# Interface replacements in a nanobody designed against a *Methylomonas* sulfurtransferase

The target was a sulfurtransferase from *Methylomonas* sp. LL1, or possibly one domain of it. The site was a mainly helical surface with an adjoining loop, where aromatic and aliphatic side chains lay among charged ones.

Target sequence: MLMVDGVVLETSADGFLRDARQWDQKVAEELARSCGIELCPAHWEILLFIRDYYFQFQHLPNARMFASAIRKKLGEDKAGSRYLQKLFPDGPLKYACKLAGLPKPPTCL

Starting nanobody: QVQLVESGGGLVQAGGSLRLACIASGRTSRVFPYAWFRQAPGKEREFVAAIYAFVPLTYYGESVKGRFTISRDNAKNTVYLQMNRLKPEDTAVYFCAARRSSGGSIDDPSSYDFWGQGTQVTVSS

Folding the sequences together gives this model.
């Protein structure tokens, strides 16, 4: 369970938001705080990108598709594994999805 | 629920500048981003720029990058588009648009839920 502005939001046991349509700025900040991450503009760019991807294609990318889509839409300098791991240390796709209020990606990503 | 009203359009000579404003009112708490689109006669609506109200993230269409600047005044609930070094091909009706926080493509007009009536910009050669 996650509480934001007095509203209780359902999360999975590992902290993924159950309803992606409940996500907003405050929800994202609370999800990030639960993971010890302070959101900066670089984080937000990736979070908003992956949300746009999810709602446009109705599925999550795998890790390869994630990097490729970032390169195409945001540029080569933001698609590098070193850059993404700096923002999301323990699995960029997994943590990007978690903080973006999206479903948990498959484990092999 | 959200009303968007554009202003600042007009006639300007090539090389000139113009500043558009979009005043947002209503239930804006889960509405982001705000964007400008433009439509020239006989053409499809083209993405110009977008801004997120809660973070300093901006996006620009390739044809306006370096010439146009989008900004927001949170106290006035107003989004601005500063247009510099205007060209005749910038002539269009400019629309302010906004989207609910559910997500979608930043540059796709069909991803936007709320639209203003538009303001005409005409750039003479």
């Amino acid at each position: 369970m996650l509480m934001v502005d007095g509203v209780v939001l359902e999360t999975s046991a590992d902290g993924f938001l159950r309803d992606a349509r409940q996500w907003d700025q405050k929800v994202a900040e609370e999800l990030a705080r639960s993971c010890g991450i302070e959101l900066c503009p670089a984080h937000w760019e990736i979070l908003l990108f992956i949300r746009d991807y999810y709602f446009q294609f109705q599925h999550l990318p795998n890790a390869r598709m994630f990097a490729s889509a970032i390169r195409k839409k945001l540029g080569e300098d933001k698609a590098g594994s070193r850059y993404l791991q700096k923002l999301f240390p323990d699995g960029p796709l997994k943590y990007a999805c978690k903080l973006a209020g999206l479903p948990k990606p498959p484990t092999c990503l | 629920q959200v009303q968007l009203v554009e202003s600042g359009g007009g006639l300007v000579q090539a090389g000139g500048s113009l500043r558009l404003a979009c005043i947002a009112s209503g239930r804006t708490s889960r509405v982001f981003p705000y964007a400008w689109f433009r439509q020239a006669p006989g053409k499809e609506r083209e993405f110009v720029a977008a801004i997120y109200a809660f973070v300093p993230l901006t996006y620009y269409g390739e044809s306006v990058k370096g010439r146009f600047t989008i900004s927001r005044d949170n106290a006035k609930n107003t989004v601005y588009l500063q247009m510099n070094r205007l060209k005749p091909e910038d002539t269009a009706v400019y629309f302010c648009a906004a989207r609910r926080s559910s997500g979608g493509s930043i540059d796709d007009p069909s991803s936007y839920d709320f639209w203003g009536q538009g303001t005409q910009v005409t750039v003479s050669s």

All structures and binding effects were computed, not measured. Residues were numbered sequentially along each chain, rather than by an antibody scheme. Each variant was built on and compared with the current lead, initially the starting nanobody.

## L57W/S105G

L57W/S105G came out ahead in the prediction and became the current lead. In CDR2, Leu57 had rested against target Trp44 and Glu45; Trp57 hydrogen-bonded to Glu45 and reached Leu48, Phe49 and Leu74. In CDR3, Gly105 gave up a marginal contact with target Gln56. The pose shifted, and salt bridges to target Asp24 and Asp52 were lost. Wider hydrophobic coverage may have compensated, although neither replacement was isolated.

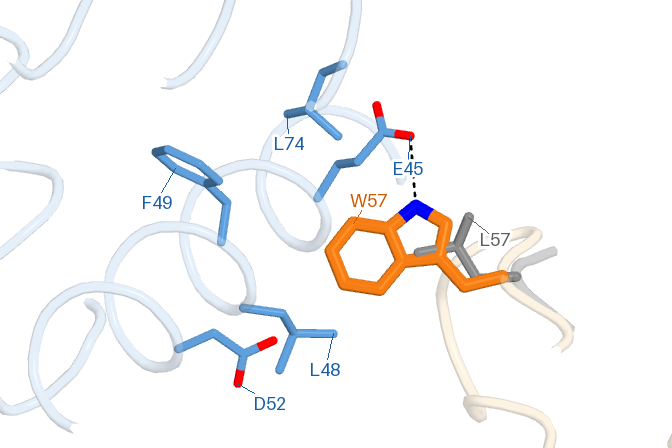
L57W near target Glu45, Leu48, Phe49 and Leu74, with the old binder laid onto the new pose (old side chain gray, new orange, target blue). These views use one predicted model apiece and draw its polar contacts as dashes; the text follows the consensus of the predictions, so the two can differ.

## F54I/S102A

F54I/S102A was predicted to be helpful and was carried forward. Ile54 in CDR2 kept the contacts of phenylalanine with target Gln25 and Trp44. Ala102 in CDR3 settled against target Phe55, which serine had only grazed, plausibly because a methyl group suits an aromatic surface. Binder Val31 also gained contacts with target Trp23 and Asp24.

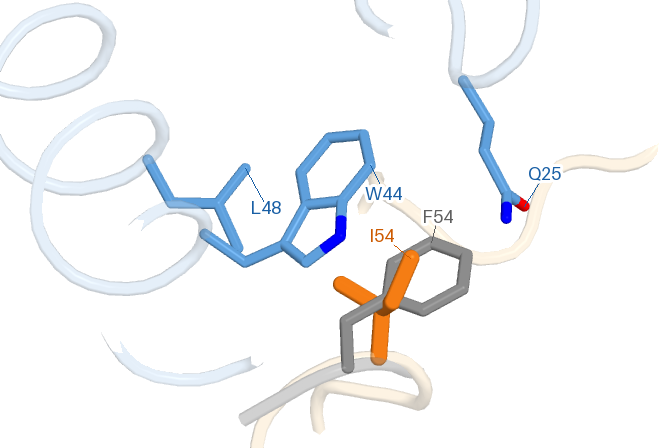
F54I beside target Gln25, Trp44 and Leu48.

## R30M/G104I

Predicted affinity was much lower with R30M/G104I. Met30 in CDR1 made fuller contact with target Gln25 than arginine had, while Ile104 in CDR3, like glycine, only skimmed the target. Binder Ile54 lost Gln25, and Ser29 lost its hydrogen bond to target Asp24. The contacts did not clearly explain so large a drop.

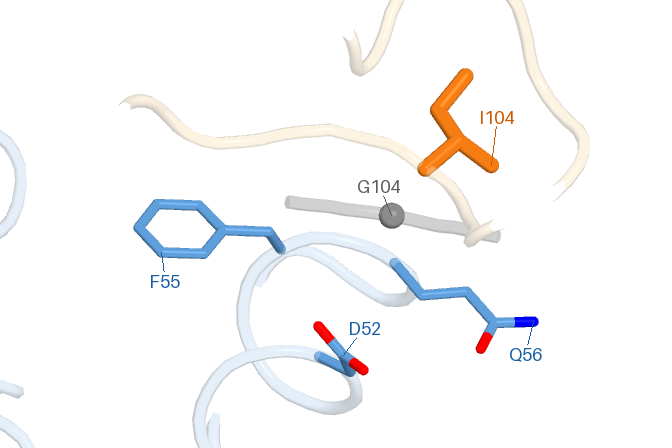
G104I near target Asp52, Phe55 and Gln56.

## I54L

I54L came out behind in the prediction. Both isomers contacted target Gln25 and Trp44, so any advantage of isoleucine presumably lay in the fit of its β-branched shape.

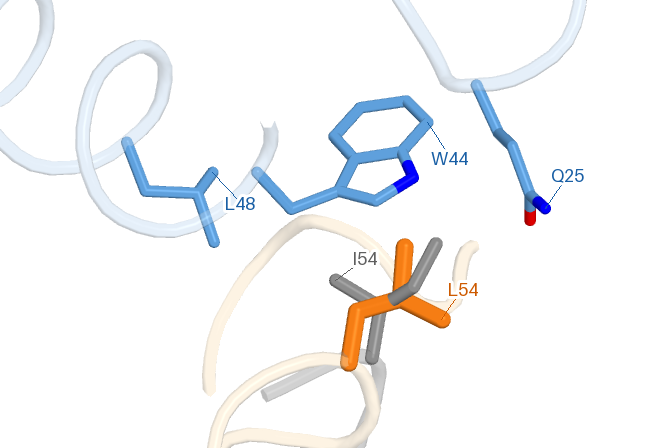
I54L beside target Gln25, Trp44 and Leu48.

## R99V/A102V

The CDR3 pair R99V/A102V was predicted to be harmful. In the current lead, Arg99 again formed a salt bridge with target Asp52, whereas valine made no lasting contact. Val102 met target Phe55 less closely than alanine had. Either lost charge pairing or added bulk could have been responsible.

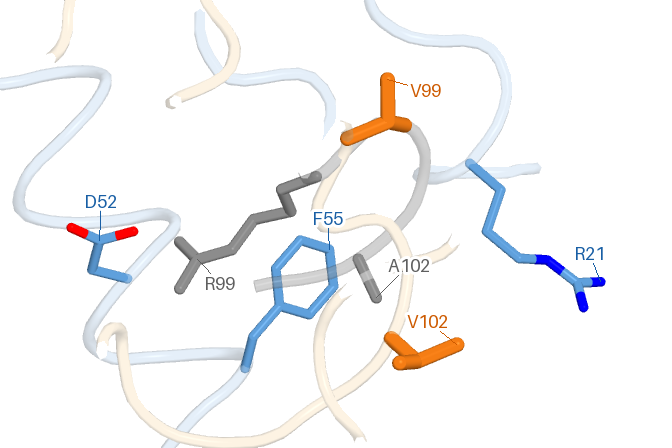
R99V and A102V with target Arg21, Asp52 and Phe55.

## I54W/W57Y

I54W/W57Y fell far behind in the prediction. The old residues had together covered target Gln25, Trp44 and the patch around Leu48, but the variant could not be placed reliably, leaving its contacts unknown. Tryptophan may have been too large for position 54.

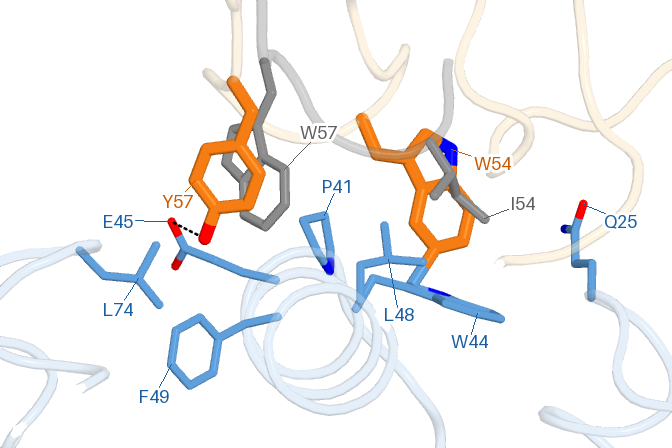
I54W and W57Y with target Gln25, Trp44, Glu45, Leu48 and Phe49.

## S29R/F32Y

S29R/F32Y, in CDR1, gave much lower predicted affinity. Arg29 turned serine's hydrogen bond with target Asp24 into a salt bridge, but binder Arg100 lost its own bridge to that residue, suggesting little net gain. Tyr32 did not keep the contact of phenylalanine with target Trp23.

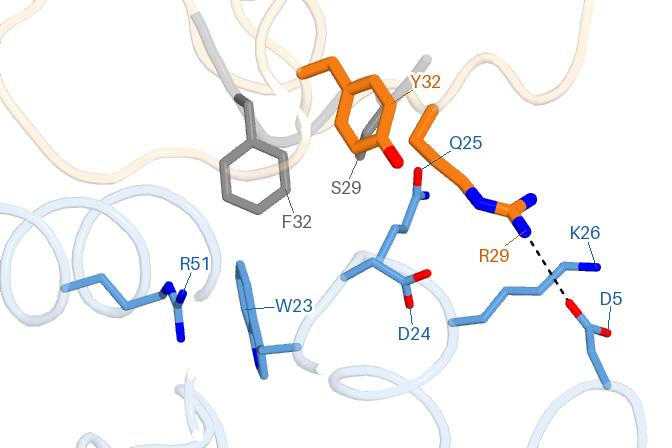
S29R and F32Y near target Trp23, Asp24 and Gln25.

## W57N/G105H

Predicted affinity was lower for W57N/G105H. Asn57 preserved the hydrogen bond to target Glu45 but abandoned Leu48, Phe49 and Leu74, while His105 made closer contact with target Gln56. Nonpolar coverage thus seemed to matter more at position 57 than the hydrogen bond.

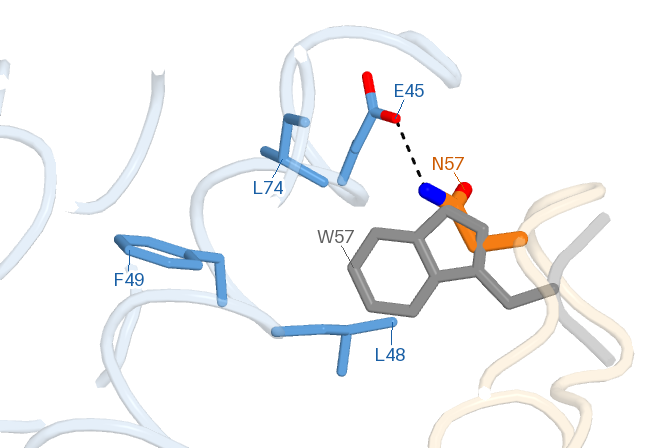
W57N beside target Glu45, Leu48, Phe49 and Leu74.

## S29N/G104L

S29N/G104L was predicted to be very harmful. Asn29 lost the hydrogen bond to target Asp24, and Leu104 kept none of glycine's light contacts. The bond from binder Tyr52 to target Asp52 also disappeared. As with G104I, a bulky side chain may have disturbed CDR3, though both variants also altered CDR1.

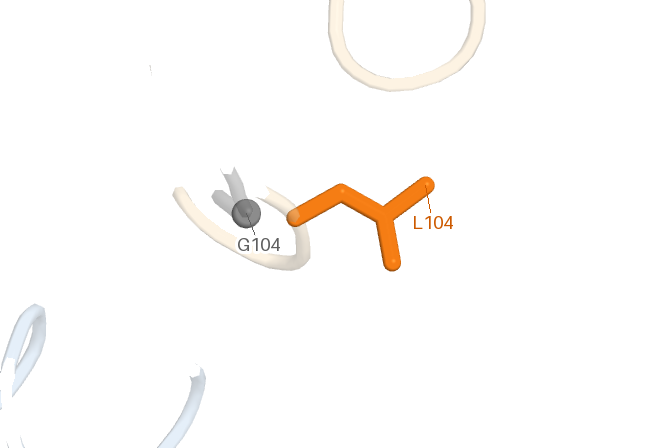
G104L, with the old binder laid onto the new pose and no target residue close enough to draw.

## W57L

The reversion W57L raised predicted affinity and gave the new current lead. Leu57 relinquished target Glu45 and Leu74, kept Leu48 and Phe49, and added Lys73. The backbone of binder Thr58 gained a hydrogen bond to Lys73, and Val55 reached target Pro41. The smaller side chain may have let CDR2 seat more closely. Leucine now had different partners from those at the start, showing how a residue's role can depend on its background.

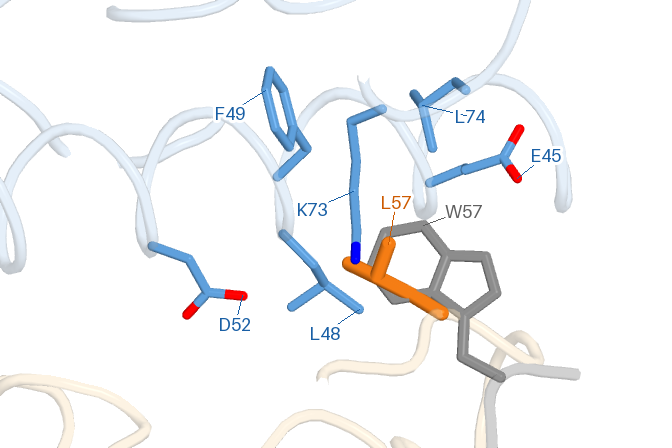
W57L among target Glu45, Leu48, Phe49, Lys73 and Leu74.

## F32V/G105R

F32V/G105R came out ahead in the prediction and was retained. Val32 lost the contact of phenylalanine with target Asp24, and Arg105 only brushed target Phe55 and Gln56. The benefit was therefore probably indirect: binder Ile54 regained target Gln25, the Ala102 backbone hydrogen-bonded to target Arg51, and Ile106 met target Asp52.

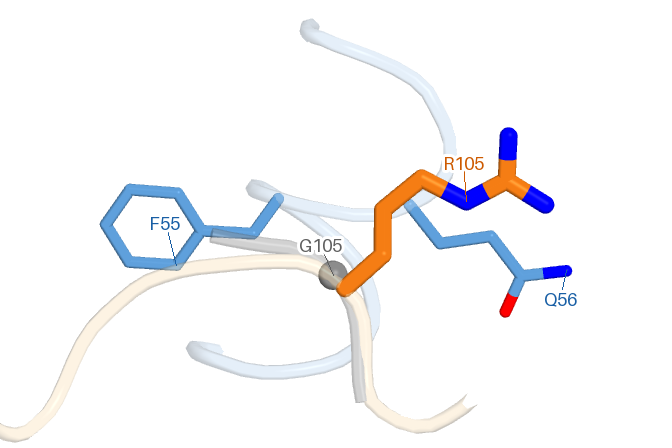
G105R near target Phe55 and Gln56.

## V31Y/Y52F

With V31Y/Y52F, predicted affinity was far lower. Tyr31 in CDR1 hydrogen-bonded to target Gln25 but lost valine's contacts with Trp23 and Asp24. Phe52 in CDR2 still lay against target Leu48 but lacked the hydroxyl that had bonded to Asp52. Binder Tyr59 also lost its bond to Asp52, possibly leaving that carboxylate short of partners despite a new bond from the Ile106 backbone.

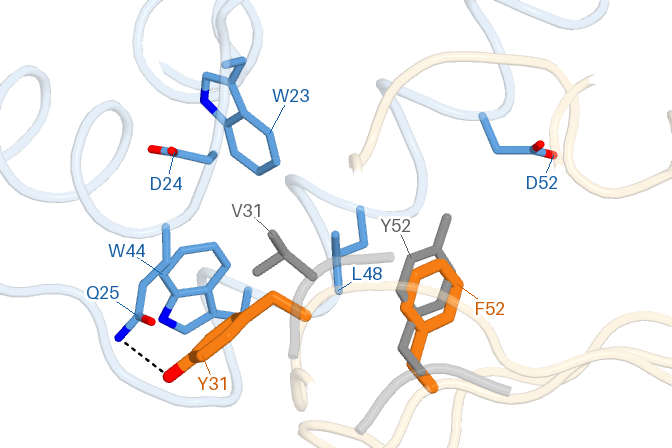
V31Y and Y52F with target Trp23, Gln25, Trp44, Leu48 and Asp52.

## V55M

V55M was predicted to be harmless but no improvement, so valine stayed. Methionine kept this CDR2 position's contacts with target Pro41, Trp44 and Glu45, and its extra reach to Leu48 brought no evident benefit.

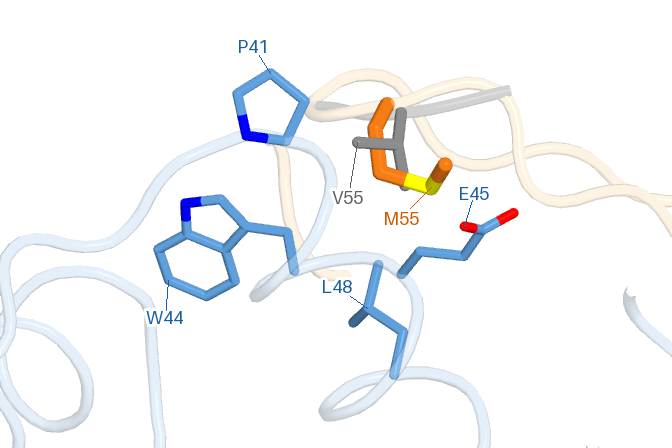
V55M beside target Pro41, Trp44, Glu45 and Leu48.

## L57K

L57K came out far behind in the prediction. Lysine still lay against target Leu48 and Phe49, but target Lys73 lost its contacts with binder positions 57, 58 and 59. A positive charge probably fitted poorly on a nonpolar patch beside another lysine.

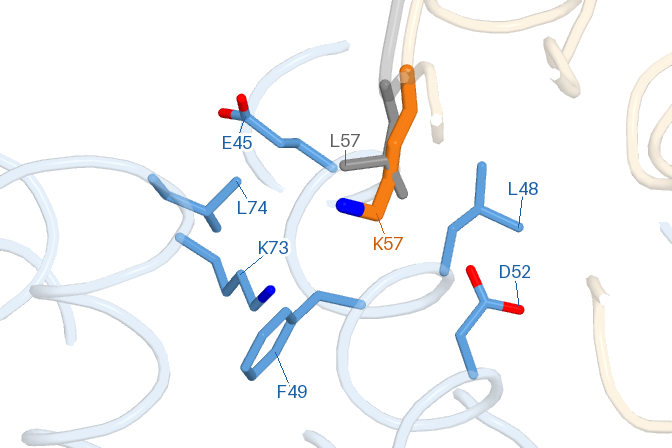
L57K near target Leu48, Phe49 and Lys73.

## V31Y/L57S

V31Y/L57S lowered predicted affinity. Tyr31 again traded target Trp23 and Asp24 for a hydrogen bond to Gln25. Ser57 lost target Leu48, Phe49 and Lys73, and was likely too short and polar to cover them. Either replacement could have contributed.

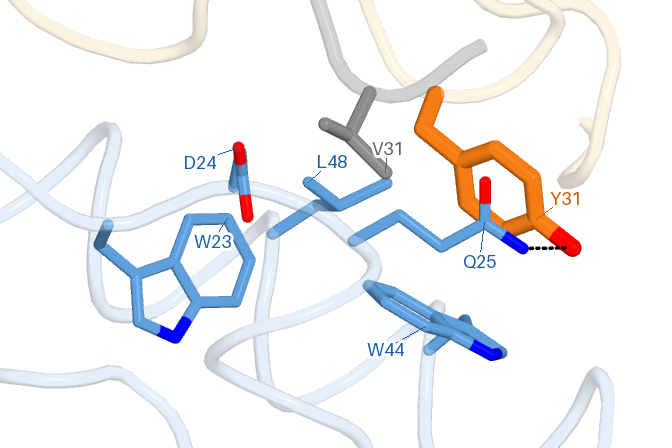
V31Y beside target Trp23, Asp24, Gln25 and Trp44.

## Y52R/G103I

Y52R/G103I was predicted to be harmful. Arg52 kept target Leu48 and exchanged tyrosine's hydrogen bond to Asp52 for a salt bridge. Ile103 in CDR3 pressed against target Arg21 and Phe55, which glycine had only grazed. These apparent gains did not explain the result, although the loss of the tyrosine ring against Asp52 may have mattered.

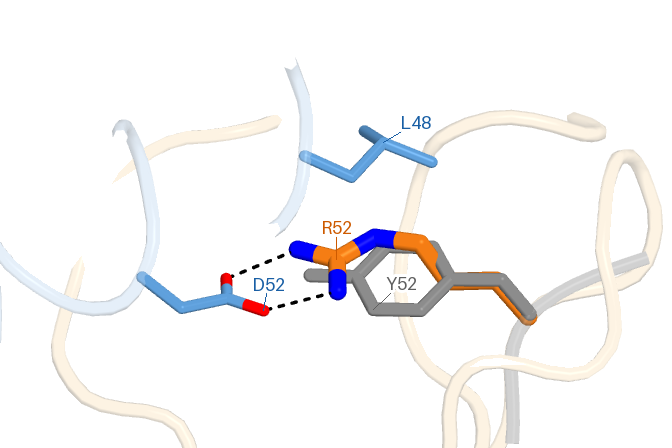
Y52R beside target Leu48 and Asp52.

## I54F/G103S

I54F/G103S left predicted affinity about unchanged and was not adopted. Phe54 withdrew from target Gln25 and Trp44 and only just reached Pro41, while Ser103 contacted target Arg21 and Phe55 and hydrogen-bonded to Arg51. A loss in CDR2 may have offset a gain in CDR3.

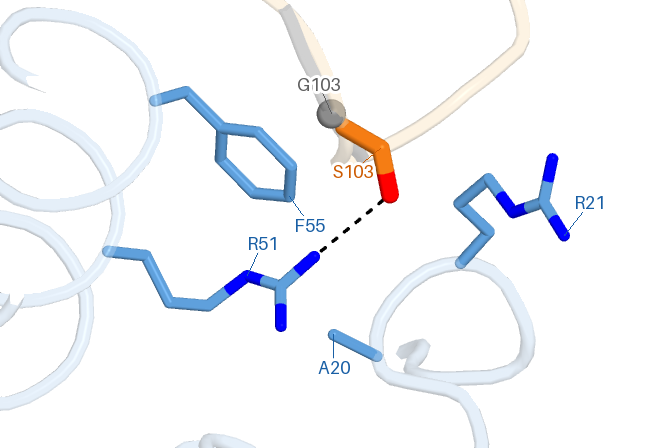
G103S among target Ala20, Arg21, Arg51 and Phe55.

## Final design: F32V/F54I/S102A/S105R

The best design was the lead established by F32V/G105R. It came out far ahead of the starting nanobody in the prediction, with a confidently modelled interface.

Final sequence: QVQLVESGGGLVQAGGSLRLACIASGRTSRVVPYAWFRQAPGKEREFVAAIYAIVPLTYYGESVKGRFTISRDNAKNTVYLQMNRLKPEDTAVYFCAARRSAGGRIDDPSSYDFWGQGTQVTVSS

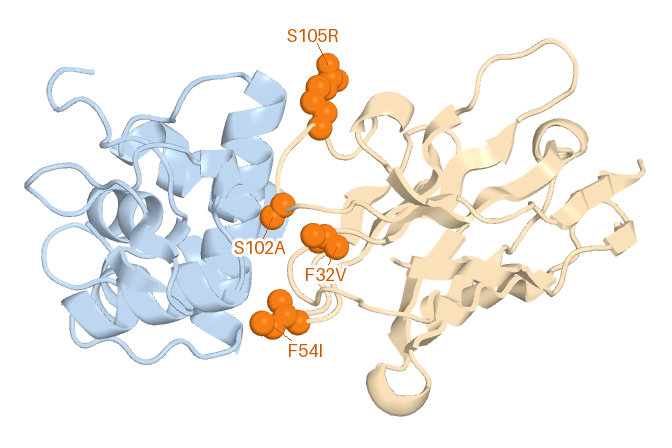
The final complex, with the target pale blue, the binder pale orange and side chains that differ from the start as orange spheres.

The predictions favored a binder that covered the target's helical surface mainly with aliphatic side chains from CDR2. Position 57 did best as leucine against target Leu48, Phe49 and Lys73, supported by the Thr58 backbone bond to Lys73. Position 54 preferred isoleucine to leucine at target Gln25 and Trp44, and position 55 accepted valine or methionine. The favored polar arrangement had binder Tyr52 and Tyr59 both hydrogen-bonded to target Asp52. Small residues completed the interface, with binder Val31 against the target's Trp23 loop and the Ala102 backbone bonded to target Arg51.

The predictions most clearly disfavored lysine at binder position 57. Paired replacements also argued, less directly, against small polar residues there, against bulky residues at 31 and 104 or tryptophan at 54, and against replacing Ser29, Tyr52 or Arg99. A new salt bridge or hydrogen bond was generally not favored when it cost existing nonpolar contact.